# Edge Strand and Helix: A Binder for an Lrp-Family Ligand-Binding Domain

## The starting design and how it sat

The target was a ligand-binding domain from a Mesorhizobium transcription regulator of the AsnC/Lrp family, whose members commonly respond to small molecules such as amino acids. The binder was a minibinder of 89 residues.

Target sequence: MIQAGKTGLDDFMSISDERPIGCPQTVIVEVTAKSGKLDLLDGMKRRFLNCPQVQQCYHVTGEADFILLINTRDMGEYTSLTRQLFFKEGNVKSFRTCVIMEEVKSVGPIPL

Starting binder sequence: SLLSSGGALLVLRTNMEDYEKNLALLYAAYQMILKNPKKSRKFNEKIEGKDLSYEEKRKIYKEVYGVSDKELEALEKRHEKEVKKYENQ

Folding the sequences together gives this model.
């Protein structure tokens, strides 16, 4: 099995258009702030709230400060968006992008 | 971390140091998920839980996928073209 010489952008892109049909790009993003100062975190929250592609945003405990669910048309839109959300924001130290392979269970009805 | 699930084929940290280069590598790694899911899982395993520099991650990417610098540069150029579609919106 030869894997090394087969990878070409043309082969990969010729199977699909710029975005998979019926399959928007959804990622989970773990955001780590430089400073935990409340006014800076509030500024981050406002920026995330004002971004339509951010479908969910949770302020969490642990290593990361926020968990985001971000929906874009393709990875190019996602990487462009991170410039506005994270790089230009100023208080972001790093972020981890987790590409969702499968939504095993989505939001269901609230159990009574 | 909360994102360290056994089902993810790609989890990649982007530090603000070398931000543009780290983004291009994320794009390149994403392109490989469908093409070679076994190698994508191997790539994830080698980087997961580590705070690696861009150069360290780039070296691992080339080793796992068996790509040249020229092939990786082509992916970086494709990334730039996709980003430019959204810069005017």
């Amino acid at each position: 099995m030869i894997q090394a010489g087969k990878t070409g952008l043309d082969d990969f892109m010729s199977i699909s258009d710029e975005r998979p049909i019926g399959c928007p790009q959804t990622v989970i993003v773990e955001v780590t702030a430089k400073s935990g100062k409340l006014d800076l975190l509030d500024g981050m929250k406002r920026r995330f709230l004002n971004c339509p592609q951010v479908q969910q945003c949770y302020h969490v405990t642990g290593e990361a400060d926020f968990i985001l669910l971000i929906n874009t048309r393709d990875m190019g839109e996602y990487t462009s968006l991170t410039r506005q959300l994270f790089f230009k924001e100023g208080n972001v130290k790093s972020f981890r992008t987790c590409v969702i392979m499968e939504e095993v269970k989505s939001v269901g009805p609230i159990p009574l | 971390s909360l994102l360290s699930s056994g089902g993810a084929l790609l989890v990649l940290r982007t530090n603000m140091e070398d931000y543009e280069k780290n983004l291009a590598l994320l794009y390149a790694a994403y392109q490989m998920i469908l093409k070679n899911p076994k190698k994508s899982r191997k790539f994830n395993e080698k980087i997961e839980g580590k705070d690696l520099s861009y150069e360290e991650k780039r070296k691992i990417y080339k080793e796992v996928y068996g790509v040249s610098d020229k092939e990786l540069e082509a992916l970086e150029k494709r990334h730039e073209k996709e980003v430019k579609k959204y810069e005017n919106q």

Every structure and every effect described here was computed, none measured: each reported effect rests on how a structure prediction model scored the interface.

In the predicted complex, the binder's first strand lay along a strand of the target. Binder residues Leu10, Leu12 and Thr14 formed backbone-to-backbone hydrogen bonds with the target's Val99, Thr97 and Phe95, and Met16, just past the strand, did the same with the target's Lys93. The side chain of Met16 also sat among the target's Phe87, Val92, Lys93 and Phe95.

The binder's first helix crossed a helix of the target. Its Tyr19 and Glu20 met the target's Arg83, the glutamate through a salt bridge, while Leu23, Leu26, Tyr27 and Tyr30 covered a stretch including the target's Met75, Tyr78 and Thr79. The binder's fourth helix added a smaller contact near the target's Asp74, Gly76 and Thr79, through His79, Glu82 and Tyr86.

## The middle of the binder's strand

Trial 1 made one replacement, Leu12Trp, in the binder's first strand. The predicted outcome was no real change in binding to the target, and the best design so far stayed as it was. Residue 12 held the target's Thr97 through its backbone before and after, and neither side chain had a listed contact with the target. The binder shifted in its predicted position, and Arg13 lost its hydrogen bond to the target's Ser94. The backbone bond probably survived because it does not depend on the side chain.

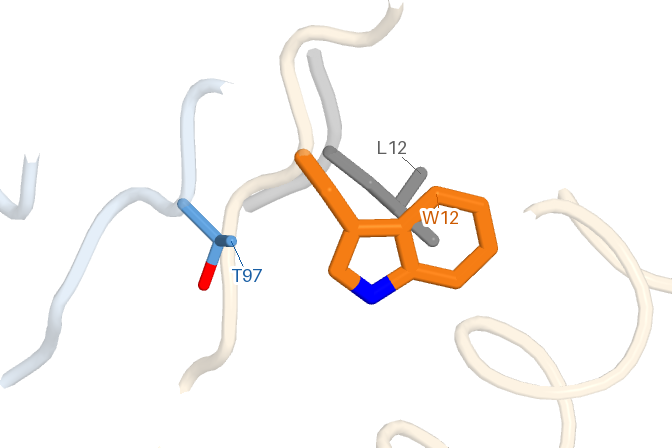
Leu12Trp beside the target's Thr97, with the old side chain in gray, the new one in orange and the target's residues in blue. Only one of the repeated predictions is pictured each time, with dashes for its possible hydrogen bonds; the text goes by what most predictions agree on, which may be fewer bonds.

## The loop after the first helix, and the fourth helix

Trial 2 tested Lys35Met, in the loop that follows the binder's first helix. Set against the best design so far, the variant was predicted to be indistinguishable in its binding, so it was not adopted. Lys35 had no lasting contact with the target, whereas Met35 rested against the target's Asp11 and Phe12. Elsewhere, Tyr30 no longer packed against the target's Gln25, nor Ile33 against the target's Met101. The new hydrophobic contact may simply have been offset by these losses.

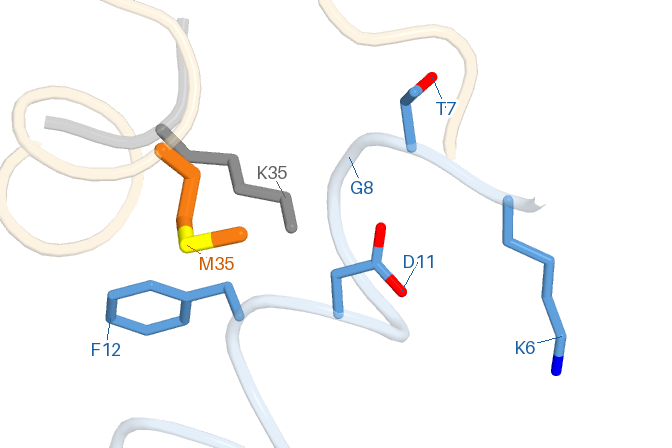
Lys35Met near the target's Asp11 and Phe12.

Trial 3 placed Glu71Asn on the binder's fourth helix. With this replacement, the binder was expected to hold the target about as tightly as the best design so far, which remained unchanged. Glu71 had made no lasting contact; Asn71 lay against the target's Phe12. The binder also shifted, bringing Lys35, Val67 and Ala74 against the target's Ile15, Phe12 and Met13. These extra contacts came without a predicted gain, and the contacts alone do not say why.

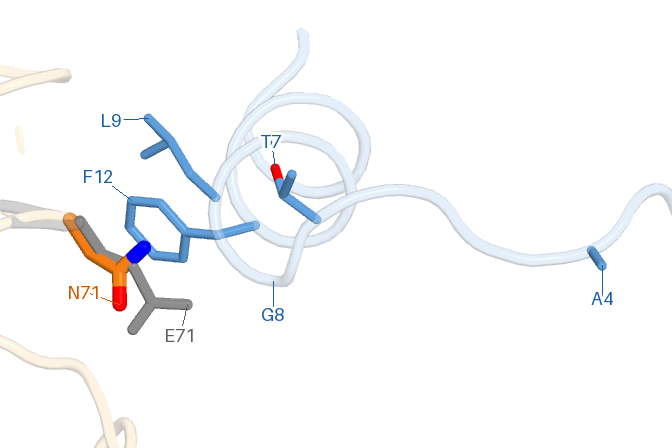
Glu71Asn near the target's Leu9 and Phe12.

Trial 4 tried Leu75Met, also on the fourth helix. Its predicted outcome was no real change in binding to the target, and the replacement was set aside. Neither leucine nor methionine kept a steady contact with the target here. Arg13 lost its salt bridge with the target's Glu63, and Ile33 its contact with the target's Met101. Leucine and methionine are both hydrophobic and similar in size, which probably made this a mild exchange.

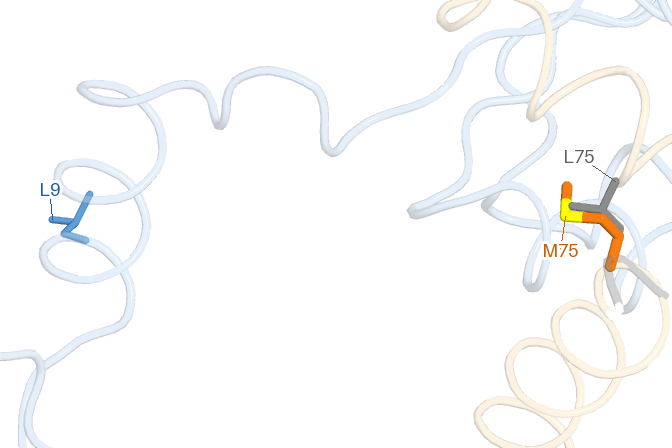
Leu75Met, with the target's Leu9 the nearest residue drawn.

## The binder's strand and the residue leading into it

Trial 5 returned to the strand with Leu12Phe. Compared with the best design so far, this variant was predicted to be plainly superior in binding, and Leu12Phe was carried forward. Phe12 kept the backbone hydrogen bond to the target's Thr97, and its side chain, like that of leucine, had no listed contact with the target. The binder shifted, and Arg13 and Ile33 lost the same contacts as they had with tryptophan in trial 1. The listed contacts therefore do not explain why phenylalanine fared better than either leucine or tryptophan.

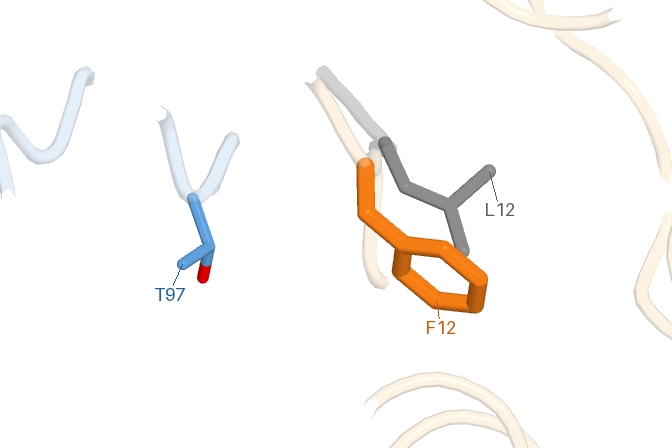
Leu12Phe beside the target's Thr97.

Trial 6 introduced Leu9Glu, just before the strand. The resulting binder was predicted to bind the target as tightly as the best design so far, which kept its leucine. Both residues formed a backbone-to-backbone hydrogen bond with the target's Val99, and both side chains lay against the target's Met101. Exchanging a hydrophobic side chain for a charged one thus left the local contacts in place, which may be why so little changed.

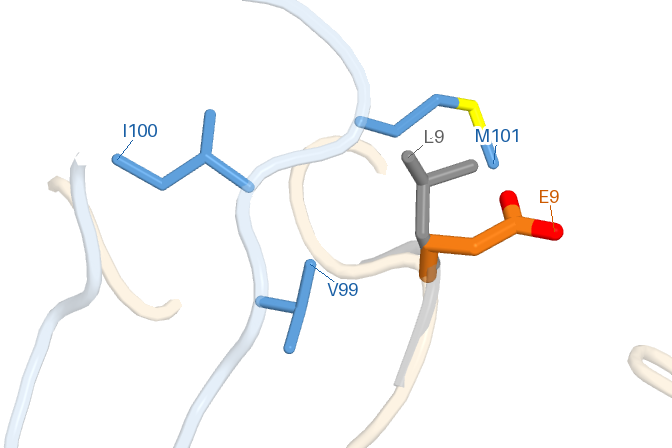
Leu9Glu near the target's Val99 and Met101.

## Where the first and fourth helices meet the target

Trial 7 combined Tyr30Ile on the first helix with Lys85Gln on the fourth. The outcome of the pair was predicted to be no real change in binding, and neither was kept. Tyr30 had hydrogen-bonded to the target's Gln25 and packed against the target's Gln25, Met75 and Val99; Ile30 retained only Val99. Residue 85 had no steady contact in either form. Meanwhile Tyr19 gained a hydrogen bond to the backbone of the target's Thr79, and Leu26 now packed against the target's Met75. Such gains may have made up for the smaller side chain at position 30.

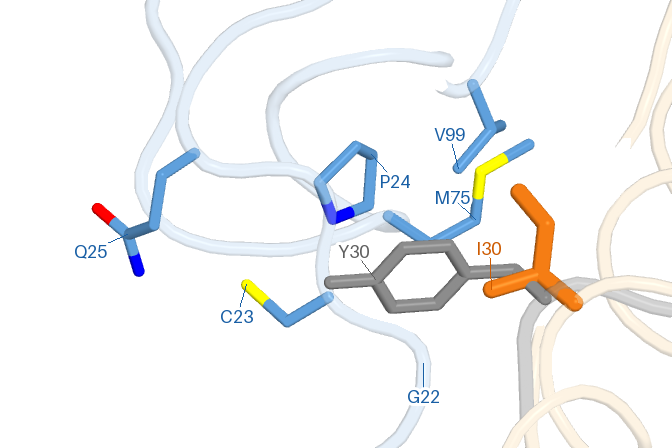
Tyr30Ile near the target's Gln25, Met75 and Val99.

Trial 8 paired Leu10Val in the strand with Val83Trp on the fourth helix. Measured against the best design so far, the double variant was predicted to be plainly inferior in binding, and it was dropped. Val10 kept its backbone hydrogen bond to the target's Val99 but lost the side-chain packing there. Trp83 still touched the target's Ser80 and added the target's Arg83. The binder shifted as well. Valine's smaller side chain may have cost contact, but the bulky tryptophan could equally be at fault; the trial does not separate them.

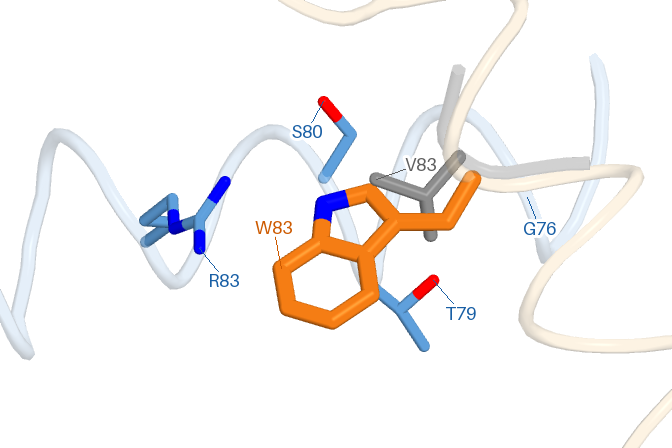
Val83Trp near the target's Ser80 and Arg83.

## The strand's far end and the loop before it

Trial 9 changed the last residue of the strand with Thr14Val. After this replacement, the binder was expected to bind the target as tightly as the best design so far, and threonine was retained. Both residues made a backbone-to-backbone hydrogen bond with the target's Phe95, and both packed against its ring, even though the binder's position shifted. Threonine and valine are nearly the same size, which likely explains why the contact survived the loss of a hydroxyl group.

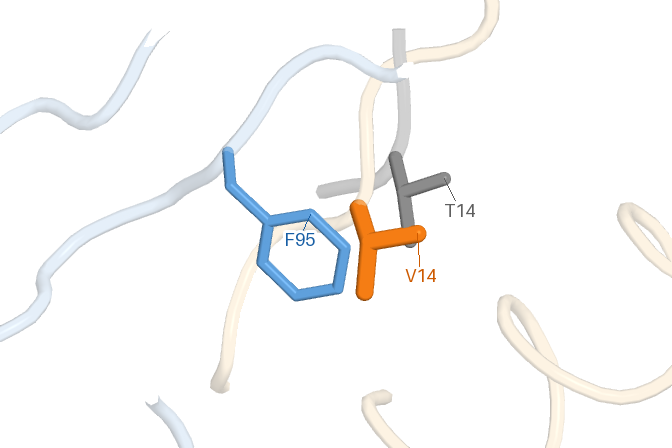
Thr14Val against the target's Phe95.

Trial 10 made the replacement Ala8Gly in the loop before the strand. The predicted outcome was no real change in binding, and alanine stayed. Ala8 had only grazed the target's Val99, and Gly8 only grazed the target's Met101. The binder moved somewhat, and Arg13 gained a hydrogen bond to the target's Ser94. With so little contact at position 8 in either form, a small effect is unsurprising.

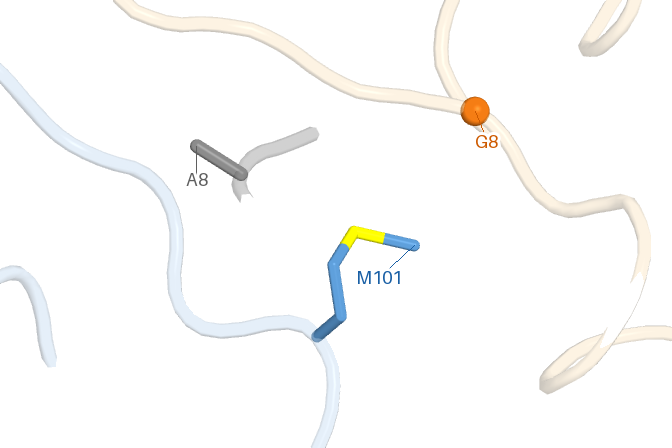
Ala8Gly near the target's Met101.

## The first helix's far turn, the N-terminus and the fourth helix

Trial 11 tested Met32Gln near the end of the first helix. The variant, compared with the best design so far, was predicted to be indistinguishable in binding and was not taken up. Neither methionine nor glutamine held a steady contact with the target. The one listed difference lay elsewhere: Tyr86 now packed against the target's Arg73. A side chain without a partner on the target probably had little direct influence, whether hydrophobic or polar.

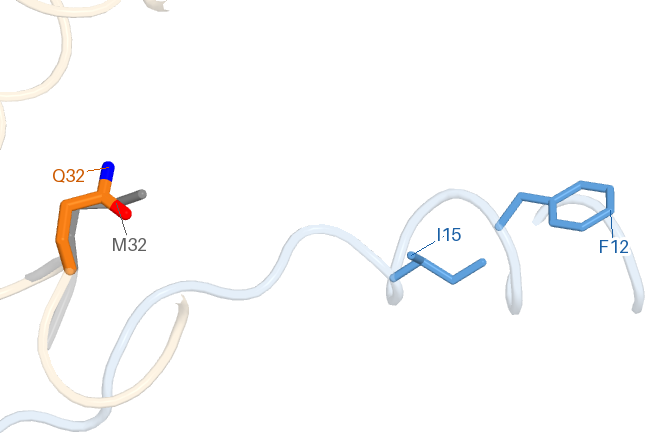
Met32Gln, with the target's Phe12 and Ile15 the nearest residues drawn.

Trial 12 joined Ser1Val at the N-terminus to Glu71Val on the fourth helix. Carrying both, the binder was predicted to bind about as tightly as the best design so far, which was left unaltered. Residue 1 went from a passing touch on the target's Glu30 to one on the target's Tyr58. Val71 packed against the target's Phe12, where Glu71 had held nothing steadily. Two hydrophobic side chains can suit each other, yet this contact brought no predicted advantage.

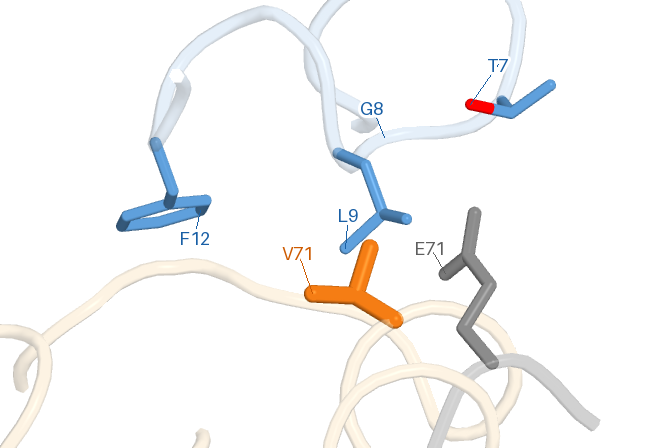
Glu71Val near the target's Leu9 and Phe12.

Trial 13 came back to the same helix position with Glu71Gln. Its outcome was predicted to be no real change in binding to the target, and glutamate remained. Gln71 settled against the target's Leu9, while Tyr30 lost its packing against the target's Gln25. Asparagine, valine and glutamine had now each found a contact at position 71 without a predicted gain, suggesting that this spot contributes little.

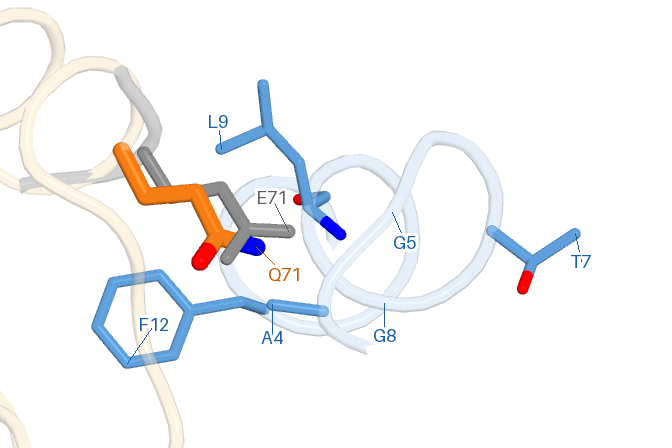
Glu71Gln near the target's Leu9 and Phe12.

## The first helix and the loop that follows it

Trial 14 combined Leu23Met, on the face of the first helix turned toward the target, with Glu76Phe on the fourth helix. Against the best design so far, the double variant was predicted to be plainly superior in binding, and both replacements were carried forward. Leu23 had packed only against the target's Thr79; Met23 reached the target's Tyr78, Thr79 and Phe95. Residue 76 made no steady contact before or after. The binder shifted, Leu26 gained packing against the target's Met75 and Tyr78, and Tyr19 gained a hydrogen bond to the backbone of the target's Thr79. Methionine's longer, flexible side chain may have helped, but the two replacements were never tested apart.

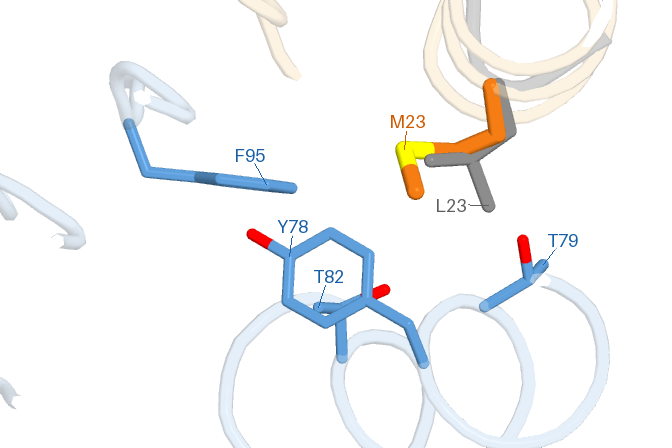
Leu23Met near the target's Tyr78, Thr79 and Phe95.

Trial 15 tried Asn36His in the loop after the first helix. So altered, the binder was predicted to bind the target as tightly as the best design so far, and asparagine was kept. Neither residue held a lasting contact with the target. Lys85 gained a salt bridge with the target's Asp74, a sensible pairing of opposite charges, but no overall benefit was predicted from it.

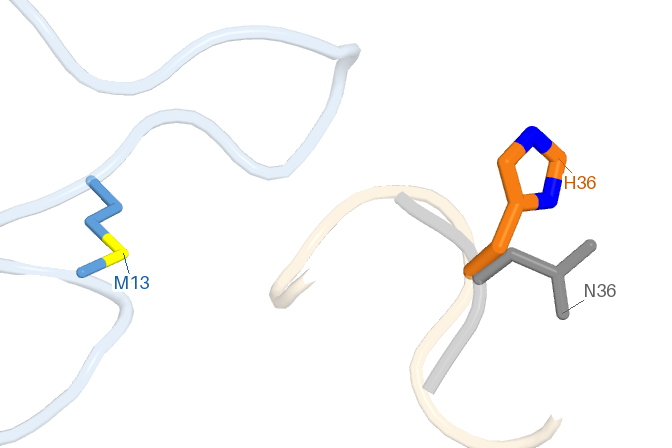
Asn36His, with the target's Met13 the nearest residue drawn.

Trial 16 put a charge into the same loop with Leu34Glu. The predicted outcome was no real change in binding, so the replacement went no further. Leu34 had made only slight contact with the target's Arg19 and Met101, and Glu34 made none that lasted. Tyr30 lost a hydrogen bond to the target's Arg19, while Ser1 gained one to the target's Arg96. The leucine probably had little contact to lose.

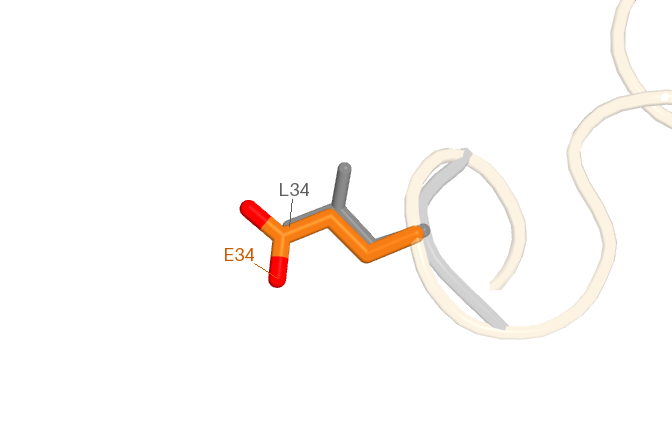
Leu34Glu, with no target residue close enough to be drawn.

## The N-terminal segment and the first helix

Trial 17 joined Leu3Arg in the N-terminal loop to Leu26Ser on the first helix. The double variant, set beside the best design so far, was predicted to be plainly inferior in binding and was rejected. Leu26 had packed against the target's Met75, Tyr78 and Thr97; Ser26 merely brushed Met75. Residue 3 had no steady contact in either form. The binder shifted, and Leu10 lost both its packing and its backbone hydrogen bond with the target's Val99. Serine is too small and polar to replace leucine's hydrophobic contact, a likely part of the loss, though Leu3Arg cannot be cleared of blame.

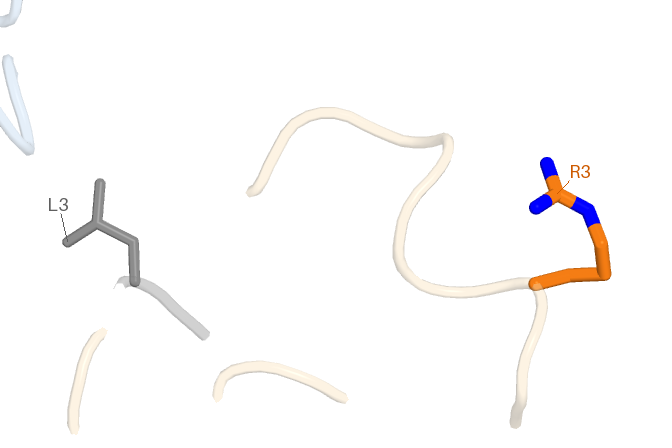
Leu3Arg, with no target residue close enough to be drawn.

Trial 18 changed two neighbors in the N-terminal loop, Leu3Val and Ser4Ala. With both in place, the binder was expected to hold the target as tightly as the best design so far, and neither was adopted. Val3 lightly touched the target's Cys98, where Leu3 had no steady contact; residue 4 had none in either form. Leu9 lost its packing against the target's Val99, while Lys85 gained a salt bridge with the target's Asp74. These small exchanges may have balanced out.

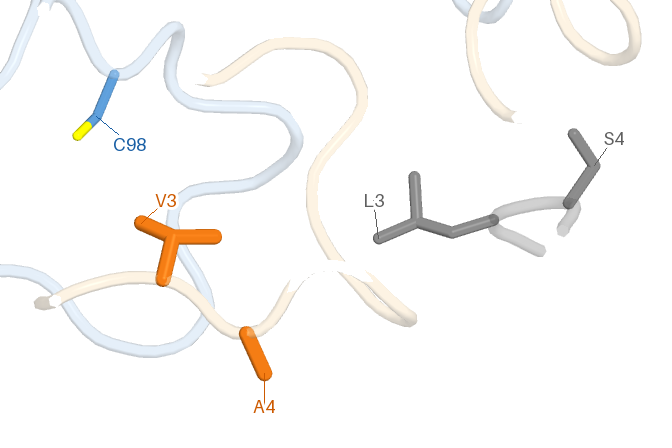
Leu3Val and Ser4Ala near the target's Cys98.

## The finished design

The overall best was the design carrying Leu12Phe, Leu23Met and Glu76Phe. It was predicted to bind far better than the starting design, and the model was confident in how it placed the interface.

Final binder sequence: SLLSSGGALLVFRTNMEDYEKNMALLYAAYQMILKNPKKSRKFNEKIEGKDLSYEEKRKIYKEVYGVSDKELEALFKRHEKEVKKYENQ

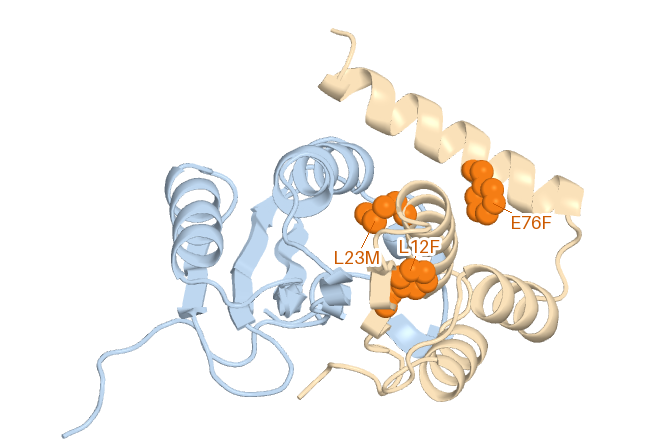
The whole final complex, with the target in pale blue, the binder in pale orange and the side chains that differ from the start as orange spheres.

## What this target wants from a binder

The predictions favored a strand that pairs with the target's exposed backbone from Lys93 to Val99, joined to a helix that lays hydrophobic side chains across the target's Met75, Tyr78 and Thr79.

Within the strand, position 12 favored phenylalanine over leucine, while tryptophan was no better than leucine; size alone is therefore a poor guide there. Position 14 accepted threonine or valine against the target's Phe95. Leucine is the cautious choice at position 10, since valine appeared only in a losing pair.

On the first helix, position 26 seemed to need a sizeable hydrophobic side chain, and serine there is best avoided, though its trial included a second replacement. Methionine at position 23 looked promising, with the same doubt because Glu76Phe came with it. Tyr19 and Glu20 both engaged the target's Arg83 in the first and final designs, so a hydrogen-bonding side chain and a negative charge are reasonable to keep there, although neither position was tested.

On the fourth helix, tryptophan at position 83 carries a risk, again from a paired trial. Positions 8, 32, 36 and 71 tolerated the changes tried, so they offer room for other aims but little expected gain. The broader lesson is that a new contact at the rim did not by itself improve the predicted binding.